# Antibody Fv variants against a Sunxiuqinia DUF2007 protein

Target, a DUF2007 domain-containing protein from Sunxiuqinia: MVIFSGKPIDAEMINQLLNDQGIVTLISNKLMGSIAPWQVSAGGFEPVEVIINKEDQQKARELIAAFHEAE

Starting Fv, heavy-chain and light-chain variable domains: VH: QVQLVQSGAEVKKPGSSVKVSCKASGGNSIFLSISWVRQAPGQGLEYLGYIVAVFDEINYNEKFKGRVTITADKSTSTAYMELSSLRSEDTAVYYCARMHMDYSENVLRIDVWGQGTMVTVSS VL: DVVMTQSPLSLPVTLGQPASISCRSSQSLVLSSGKSFLNWFQQRPGQSPRRLIYKVSERYSGVPDRFSGSGSGTDFTLKISRVEAEDVGVYYCMQGQGNTATFGQGTKLEIK

Computed backbone of the complex, before any changes:
């Protein structure tokens, strides 16, 4: 399941947070009709998805929510 | 600290729609979590719903489901609440407030409030 | 639907005297942890609501210690040990279970 979709830098932060707590993730970069990622970003961006096993959804949400609360 | 600044007052005719904005400052925009609450003149507080932007999670108070639409723009740290098919009883101050969701206990709280947006619905 | 009921709805108080505001929920507010979860807000005349207390009894930063919260289950109380002129306003309790929230009707505190 997709737990997060957004900019590459934000997706990497989410991915690291989840991996640090032992959650297995997959990073998926959606292409918007381009062969090369750099060709697609010329006035837009593509969502990067962080994908997890559905069984981990509850724990992943708890971790992500608690992370920003820790200010 | 986090601050919430809302769009200006609006005067609307019955049957129209209103869209109120709420811009958050002082935090990371992808973690924007906002509740919407209204207060009719001289009345109490009424919860409308929330958005958790990081998960694209939206929930509405059942009373308003079908008339209220809550959205967010993560790139600008801005949440929006749109209320359609306006009636005179929708005249109120509309507040946004920062929300915190505890997913382990399935409970929410709100703490920081915007300044409010007066919406007047009159013929 | 969780209904929150406050009493009294109007509370005239002599300056310097204690004040007590009751909040009752139609359903238990006890979480799986065994703790109760209830919030209090203050709204001064002409202002937005302001956070006071979360988790029944935890004061937010900047809230004077004359404010205290207590209770569990379905019965909760906000107390002001010595009312000051700046305490005039409407006080609301709130619960946030089930991906929604409900407020009490408000208690208007006035100096008599």
């Amino acid at each position: 399941m997709v737990i997060f979709s957004g900019k590459p830098i934000d997706a990497e932060m989410i991915n690291q947070l989840l991996n640090d707590q032992g959650i297995v993730t997959l990073i998926s970069n959606k292409l918007m009709g381009s062969i090369a990622p750099w060709q697609v970003s010329a006035g837009g961006f593509e969502p990067v998805e962080v994908i997890i096993n559905k069984e981990d959804q509850q724990k992943a949400r708890e971790l992500i929510a608690a992370f920003h609360e820790a200010e | 600290q986090v601050q919430l600044v809302q769009s200006g007052a609006e005067v609307k005719k019955p049957g129209s729609s209103v869209k109120v904005s709420c811009k958050a400052s002082g935090g990371n925009s992808i973690f924007l979590s906002i509740s919407w609450v209204r207060q009719a003149p001289g009345q109490g507080l009424e919860y409308l719903g929330y958005i958790v932007a990081v998960f694209d999670e939206i929930n509405y108070n059942e009373k308003f489901k079908g008339r209220v639409t809550i959205t967010a723009d993560k790139s600008t740290s801005t949440a929006y609440m749109e209320l359609s098919s306006l009636r005179s009883e929708d005249t109120a101050v509309y507040y946004c407030a920062r929300m915190h969701m505890d997913y382990s206990e399935n409970v929410l709280r709100i703490d920081v409030w915007g300044q409010g947006t007066m919406v007047t619905v009159s013929s | 639907d969780v209904v929150m009921t406050q009493s009294p709805l109007s509370l005239p108080v002599t300056l310097g005297q204690p004040a007590s505001i009751s909040c009752r929920s139609s359903q238990s507010l006890v979480l799986s942890s065994g703790k109760s979860f209830l919030n209090w807000f203050q709204q001064r005349p002409g202002q937005s609501p302001r956070r006071l207390i979360y988790k029944v009894s935890e004061r937010y930063s900047g809230v004077p210690d004359r404010f205290s919260g207590s209770g569990s289950g379905t019965d909760f109380t906000l107390k002001i040990s010595r009312v000051e002129a700046e305490d005039v306003g409407v006080y609301y309790c709130m619960q946030g279970q089930g991906n929604t929230a409900t407020f009490g009707q408000g208690t208007k505190l006035e100096i008599k």

## The site

The starting Fv meets a largely helical target surface through its heavy chain. In CDR-H1, heavy-chain I30 rests on target F4 and D10, and heavy-chain F31 on target M13, I14, F67 and H68. In CDR-H2, heavy-chain V54 and F55 together cover target I3, F4, R61 and I64, while heavy-chain E57 pairs with target R61. In CDR-H3, heavy-chain Y103 and S104 lie along the helix bearing target Q58, R61, E62 and A65, and heavy-chain R109 forms a salt bridge with target E69.

Numbering is sequential along each chain and follows no antibody scheme. All structures and effects come from computing and comparing predicted complexes, and none is measured. Each candidate is made from, and judged against, the best design so far, called the reference.

## CDR-H3 at target H68 and E69

Heavy-chain H100F + light-chain T100S on the binder: predicted binding is up against the starting reference. Heavy-chain H100 only grazes target E69, whereas the phenylalanine lies against both H68 and E69. Light-chain position 100, in CDR-L3, has no consistent target contact with either residue. The larger, less polar ring is a plausible source of the gain, although the two mutations are not tested separately. Both carry forward.

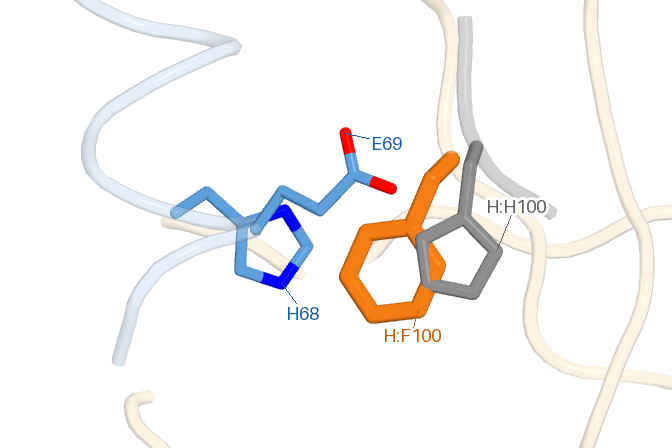
Heavy-chain H100F beside target H68 and E69, with the old side chain in gray, the new one in orange and target residues in blue. In every panel, a dashed line is a polar contact in that particular model; the text goes by what most predictions agree on, which may be fewer bonds.

Modeling suggests that, upon heavy-chain F100M, the binder loses a great deal of affinity. Methionine still reaches target E69 but gives up H68. Since both side chains are hydrophobic, this spot seems to need something more, perhaps a flat, nonpolar face to set against the target histidine. The reference keeps phenylalanine.

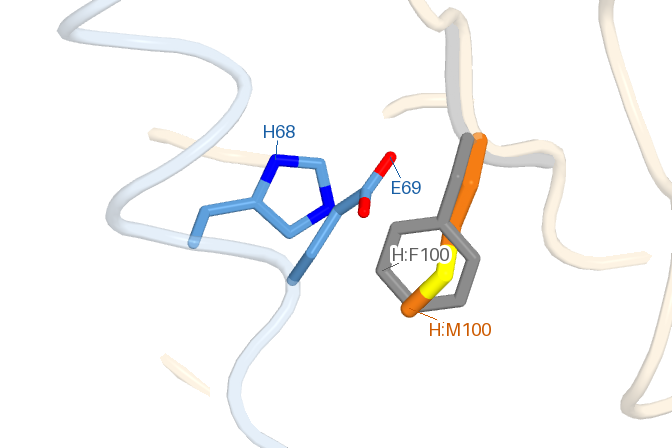
Heavy-chain F100M with target H68 and E69.

## CDR-H1 and CDR-H2 around target F4

For heavy-chain I30W + R109Q, the computed call is weakened binding relative to the reference. Heavy-chain I30 touches target F4, D10, M13 and I14 in the reference, and tryptophan keeps all but F4. Next door, heavy-chain F31 gains target A65 but loses M13, F67 and a backbone hydrogen bond to H68. In CDR-H3, neutral glutamine only brushes target E69, where arginine makes a salt bridge. Crowding in CDR-H1 and the missing charge could each contribute, and neither mutation is kept.

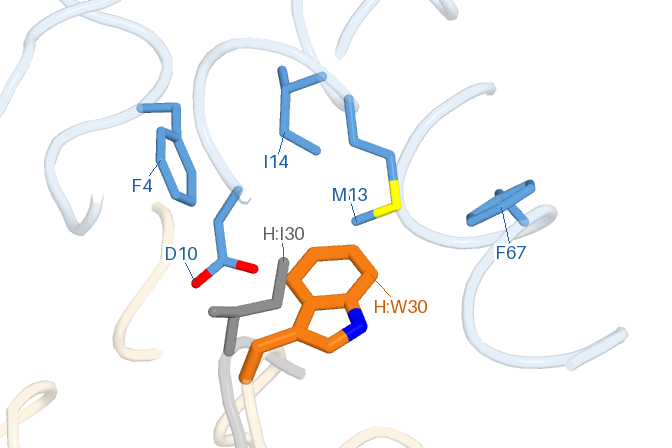
Heavy-chain I30W with target F4, D10, M13, I14 and F67.

The heavy-chain V54I candidate is predicted to bind more strongly than the reference. Valine contacts target F4 and I64, while isoleucine contacts only F4. Heavy-chain I30 and F31 also lose target M13, and F31 loses its backbone hydrogen bond to target H68. A slightly larger aliphatic side chain is a reasonable partner for a phenyl ring, but these contacts do not explain the gain. V54I joins the reference.

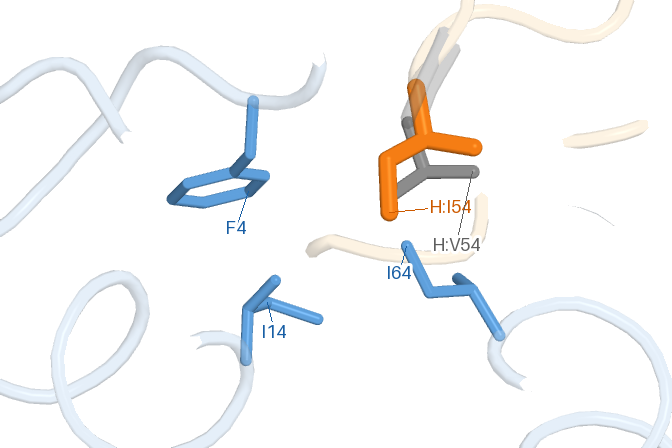
Heavy-chain V54I with target F4, I14 and I64.

## CDR-H3 and CDR-H1 along the C-terminal helix

The heavy-chain F100H + S104F candidate binds the target far worse than the reference, according to the prediction. Histidine makes only glancing contact with target H68 and E69. Heavy-chain R109 also loses its close packing against target E69, while heavy-chain F31 regains target M13. At heavy-chain position 104, phenylalanine sits on target E62 as serine does, so the extra bulk finds no new partner. The looser fit around position 100 is the more visible change, though a nonpolar ring beside a glutamate may carry its own cost. Both mutations are dropped.

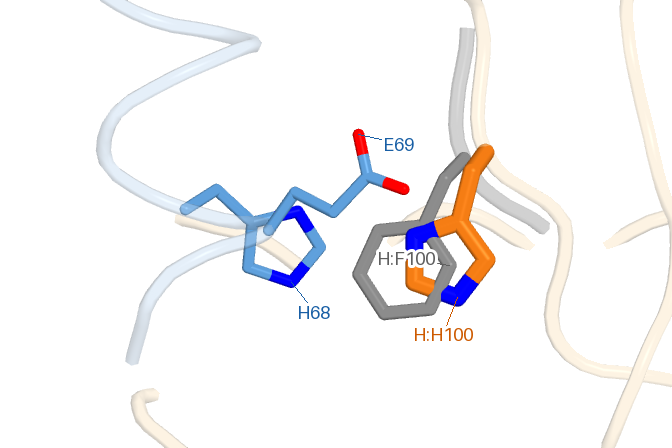
Heavy-chain F100H with target H68 and E69.

Against the target, the heavy-chain F31L form is expected to perform far worse than the reference. Here the phenylalanine spans target I64, F67, H68 and E71, at the end of the helix. Leucine retains only H68, and a new hydrogen bond from heavy-chain N28 to target E71 does not make up the difference. Leucine is nonpolar too, so the breadth of the ring is probably what matters. Phenylalanine stays.

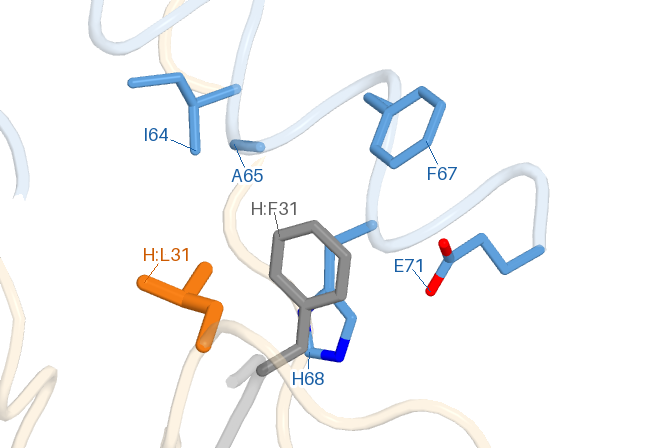
Heavy-chain F31L with target I64, A65, F67, H68 and E71.

Heavy-chain F31N + F100K on the binder: predicted binding is sharply down against the reference. The candidate cannot be placed reliably on the target, so its contacts are unknown. In the reference, both phenylalanines touch target H68, one from CDR-H1 and the other from CDR-H3. Exchanging them for a small amide and a flexible cation presumably removes much of the nonpolar surface that holds this end of the helix. The reference is unchanged.

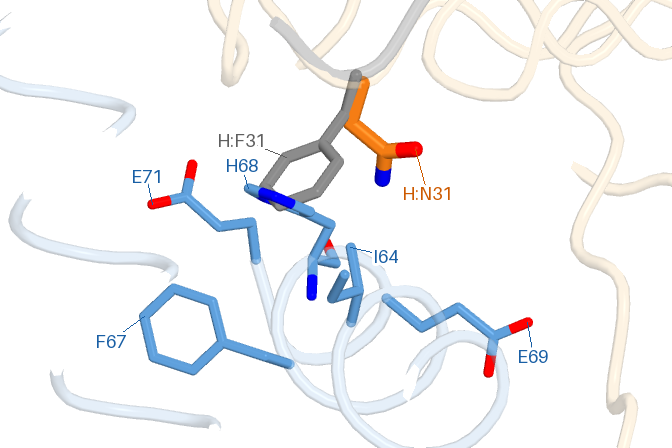
Heavy-chain F31N with target I64, F67, H68, E69 and E71.

## Charged target residues around the site

Modeling suggests that, upon heavy-chain I30D + E57Y, the binder loses much of its affinity. In the reference, heavy-chain I30 rests on target F4 and D10, and heavy-chain E57 now only skims target R61. The candidate's position is too uncertain to read contacts from. Aspartate would put a negative charge near target D10, and tyrosine would remove one near target R61. Either could be unfavorable, and neither is carried forward.

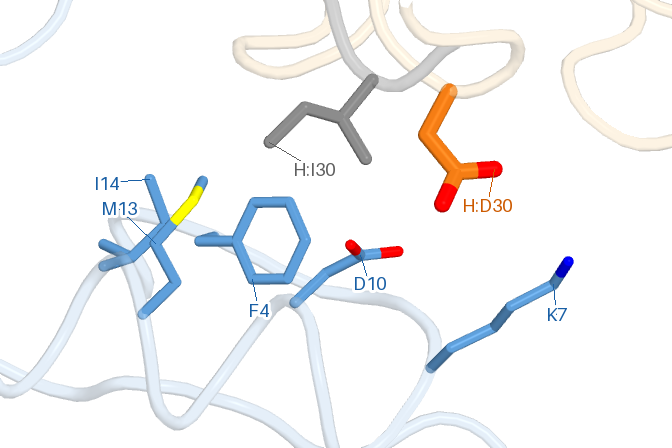
Heavy-chain I30D, laid onto the reference pose, with target F4, K7, D10, M13 and I14.

For heavy-chain N28R + S104K, the computed call is improved binding relative to the reference. Asparagine, in CDR-H1, hardly reaches target M13 and E71. The longer arginine lies against both and forms a salt bridge with E71. Lysine, in CDR-H3, keeps serine's contact with target E62 and brings a complementary charge, although no salt bridge appears there. Both mutations put a cation near a target glutamate, and their shares of the gain cannot be separated. Both enter the reference.

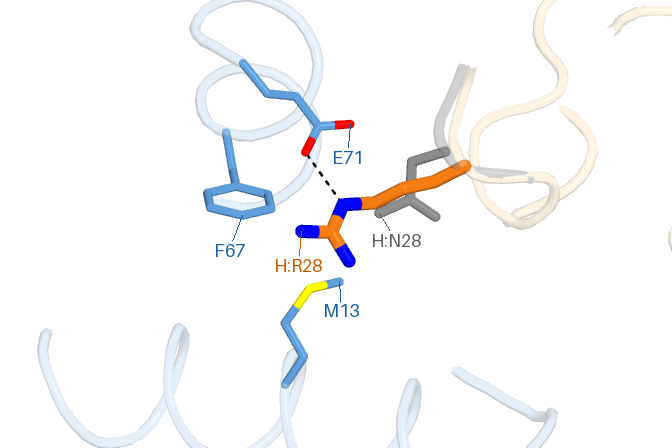
Heavy-chain N28R with target M13, F67 and E71.

## The aromatic residues of CDR-H2 and CDR-H1

The heavy-chain F55Y candidate is predicted to bind much less strongly than the reference. Phenylalanine bridges target I3, on a strand, and R61 and I64, on the helix. Tyrosine holds on to R61 alone. The only chemical difference is a hydroxyl, which may be hard to accommodate beside the two target isoleucines and so displace the ring. The mutation is not kept.

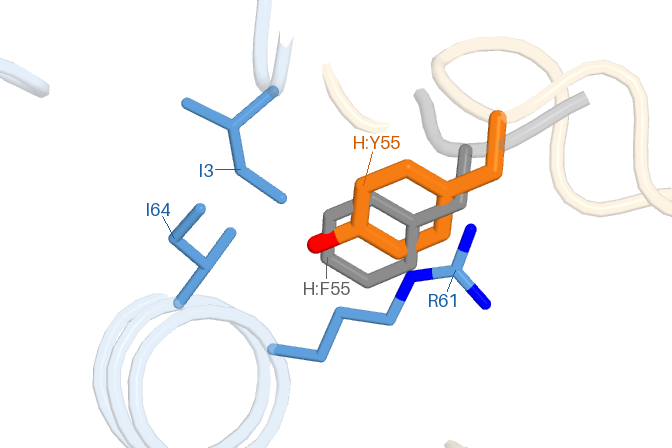
Heavy-chain F55Y with target I3, R61 and I64.

The heavy-chain R28K + F31N candidate binds far worse than the reference, as modeled. Lysine preserves the charge but finds no lasting contact, so the salt bridge to target E71 and the contact with M13 both disappear. Asparagine touches target H68 and makes a backbone hydrogen bond to it, but leaves M13, F67 and E71 uncovered. Heavy-chain R109 also loses its packing against target E69. With both mutations together, CDR-H1 appears to give up much of its hold, and the reference stands.

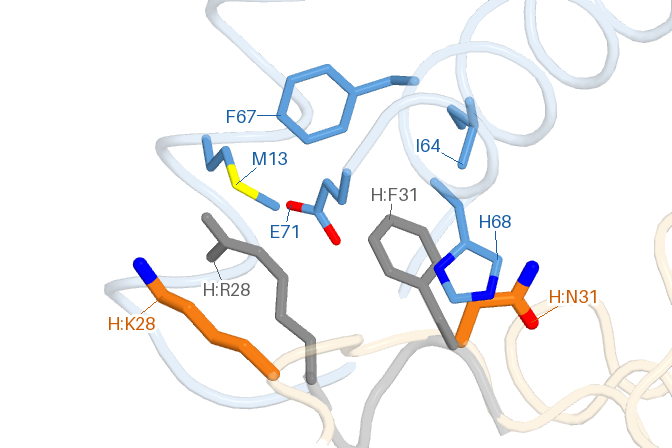
Heavy-chain R28K + F31N with target M13, I64, F67, H68 and E71.

Against the target, the heavy-chain I30W + F31N form is expected to perform worse than the reference. Asparagine again keeps only target H68, with the same backbone hydrogen bond. Tryptophan retains isoleucine's contacts with target F4 and D10 and spreads onto M13, I14, I64, F67 and H68. The loss is milder than in the other candidates containing F31N, which suggests that the indole partly fills the space left by the neighboring phenylalanine. Neither mutation is adopted.

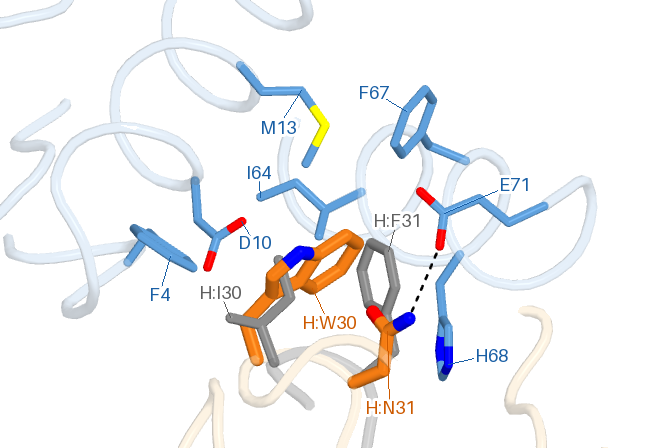
Heavy-chain I30W + F31N with target F4, D10, M13, I64, F67, H68 and E71.

## CDR-H2 at target R61 and CDR-H3 at target E69

Heavy-chain F55I on the binder: predicted binding is steeply down against the reference. Isoleucine keeps target I3 and R61 but misses I64. Nearby, heavy-chain I54 picks up target I64, heavy-chain E57 forms a salt bridge with target R61, and heavy-chain framework residue K74 hydrogen-bonds to the backbone of target S5. Further away, heavy-chain R28, F31 and R109 lose packing against target M13, E71 and E69, respectively. The smaller side chain may let the Fv settle differently, at the expense of the other loops. The reference keeps F55.

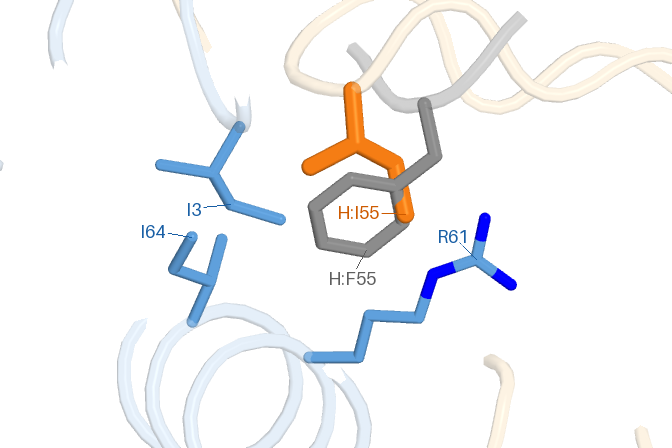
Heavy-chain F55I with target I3, R61 and I64.

Modeling suggests that, upon heavy-chain R109L, the binder loses affinity. Arginine both lies along target E69 and pairs with its carboxylate, while the shorter, uncharged leucine scarcely meets it. This single mutation supports a role for the salt bridge, consistent with the earlier candidate containing R109Q. Arginine is retained.

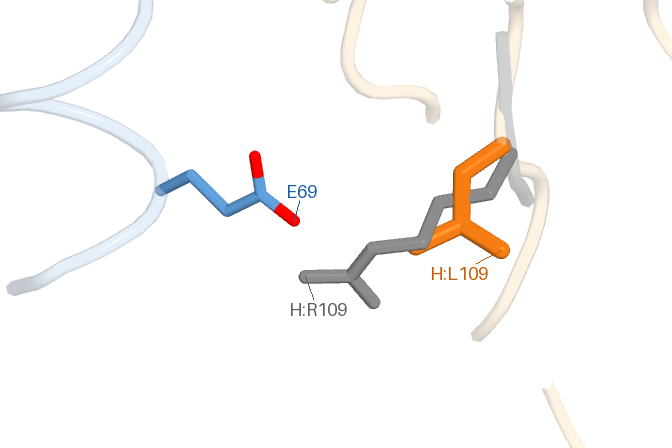
Heavy-chain R109L with target E69.

For heavy-chain F55T, the computed call is greatly weakened binding relative to the reference. No dependable arrangement of the complex emerges, so the new contacts cannot be described. Threonine is small and partly polar, and probably cannot span target I3, R61 and I64 as the phenyl ring does. The reference stays as it is.

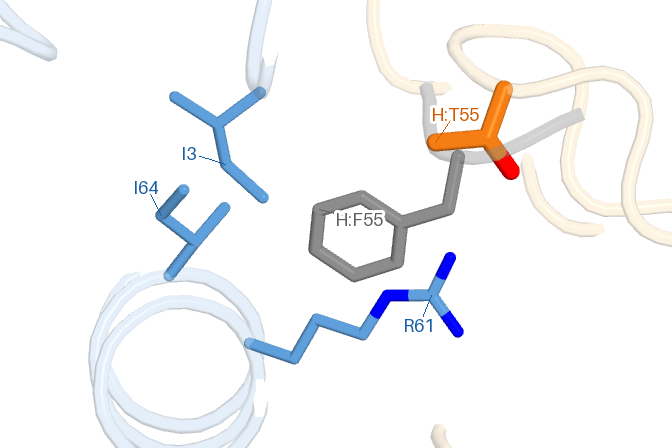
Heavy-chain F55T, laid onto the reference pose, with target I3, R61 and I64.

## The whole interface

The best design overall carries heavy-chain N28R + V54I + H100F + S104K and light-chain T100S. It is predicted to bind far better than the starting Fv, and its interface is modeled with moderate confidence.

Its sequence: VH: QVQLVQSGAEVKKPGSSVKVSCKASGGRSIFLSISWVRQAPGQGLEYLGYIVAIFDEINYNEKFKGRVTITADKSTSTAYMELSSLRSEDTAVYYCARMFMDYKENVLRIDVWGQGTMVTVSS VL: DVVMTQSPLSLPVTLGQPASISCRSSQSLVLSSGKSFLNWFQQRPGQSPRRLIYKVSERYSGVPDRFSGSGSGTDFTLKISRVEAEDVGVYYCMQGQGNSATFGQGTKLEIK

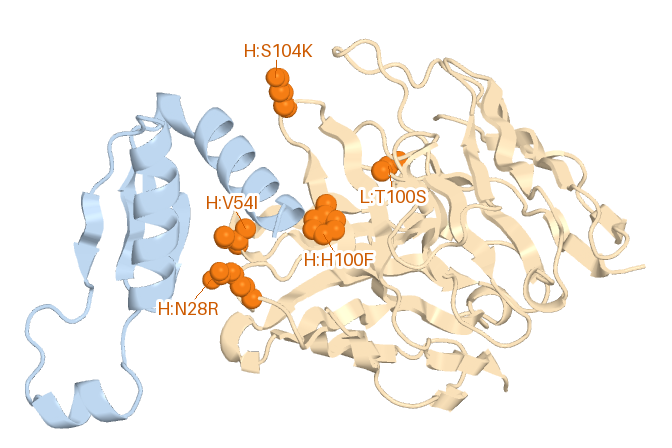
The whole final complex, with the target in pale blue, the binder in pale orange and the side chains that differ from the start as orange spheres.

The predictions favor an interface built on three heavy-chain phenylalanines: F31 against target M13, F67, H68 and E71, F55 across target I3, R61 and I64, and F100 against target H68 and E69. Beside them, they favor isoleucine at heavy-chain positions 30 and 54, both touching target F4. Heavy-chain Y103 lies on the target helix in both the starting and final designs, but is never varied.

Around these nonpolar contacts, the predictions favor long, positive side chains facing target glutamates: heavy-chain R109 at target E69, heavy-chain R28 at target E71 and heavy-chain K104 at target E62. The gain from the last two is seen only as a pair.

The predictions most clearly disfavor replacing the phenylalanines, even with residues as similar as leucine at heavy-chain position 31, tyrosine or isoleucine at 55, or methionine at 100. They also argue against an uncharged side chain at heavy-chain position 109. On the weaker evidence of paired mutations, they suggest avoiding aspartate or tryptophan at heavy-chain position 30, asparagine at 31, and histidine or lysine at 100.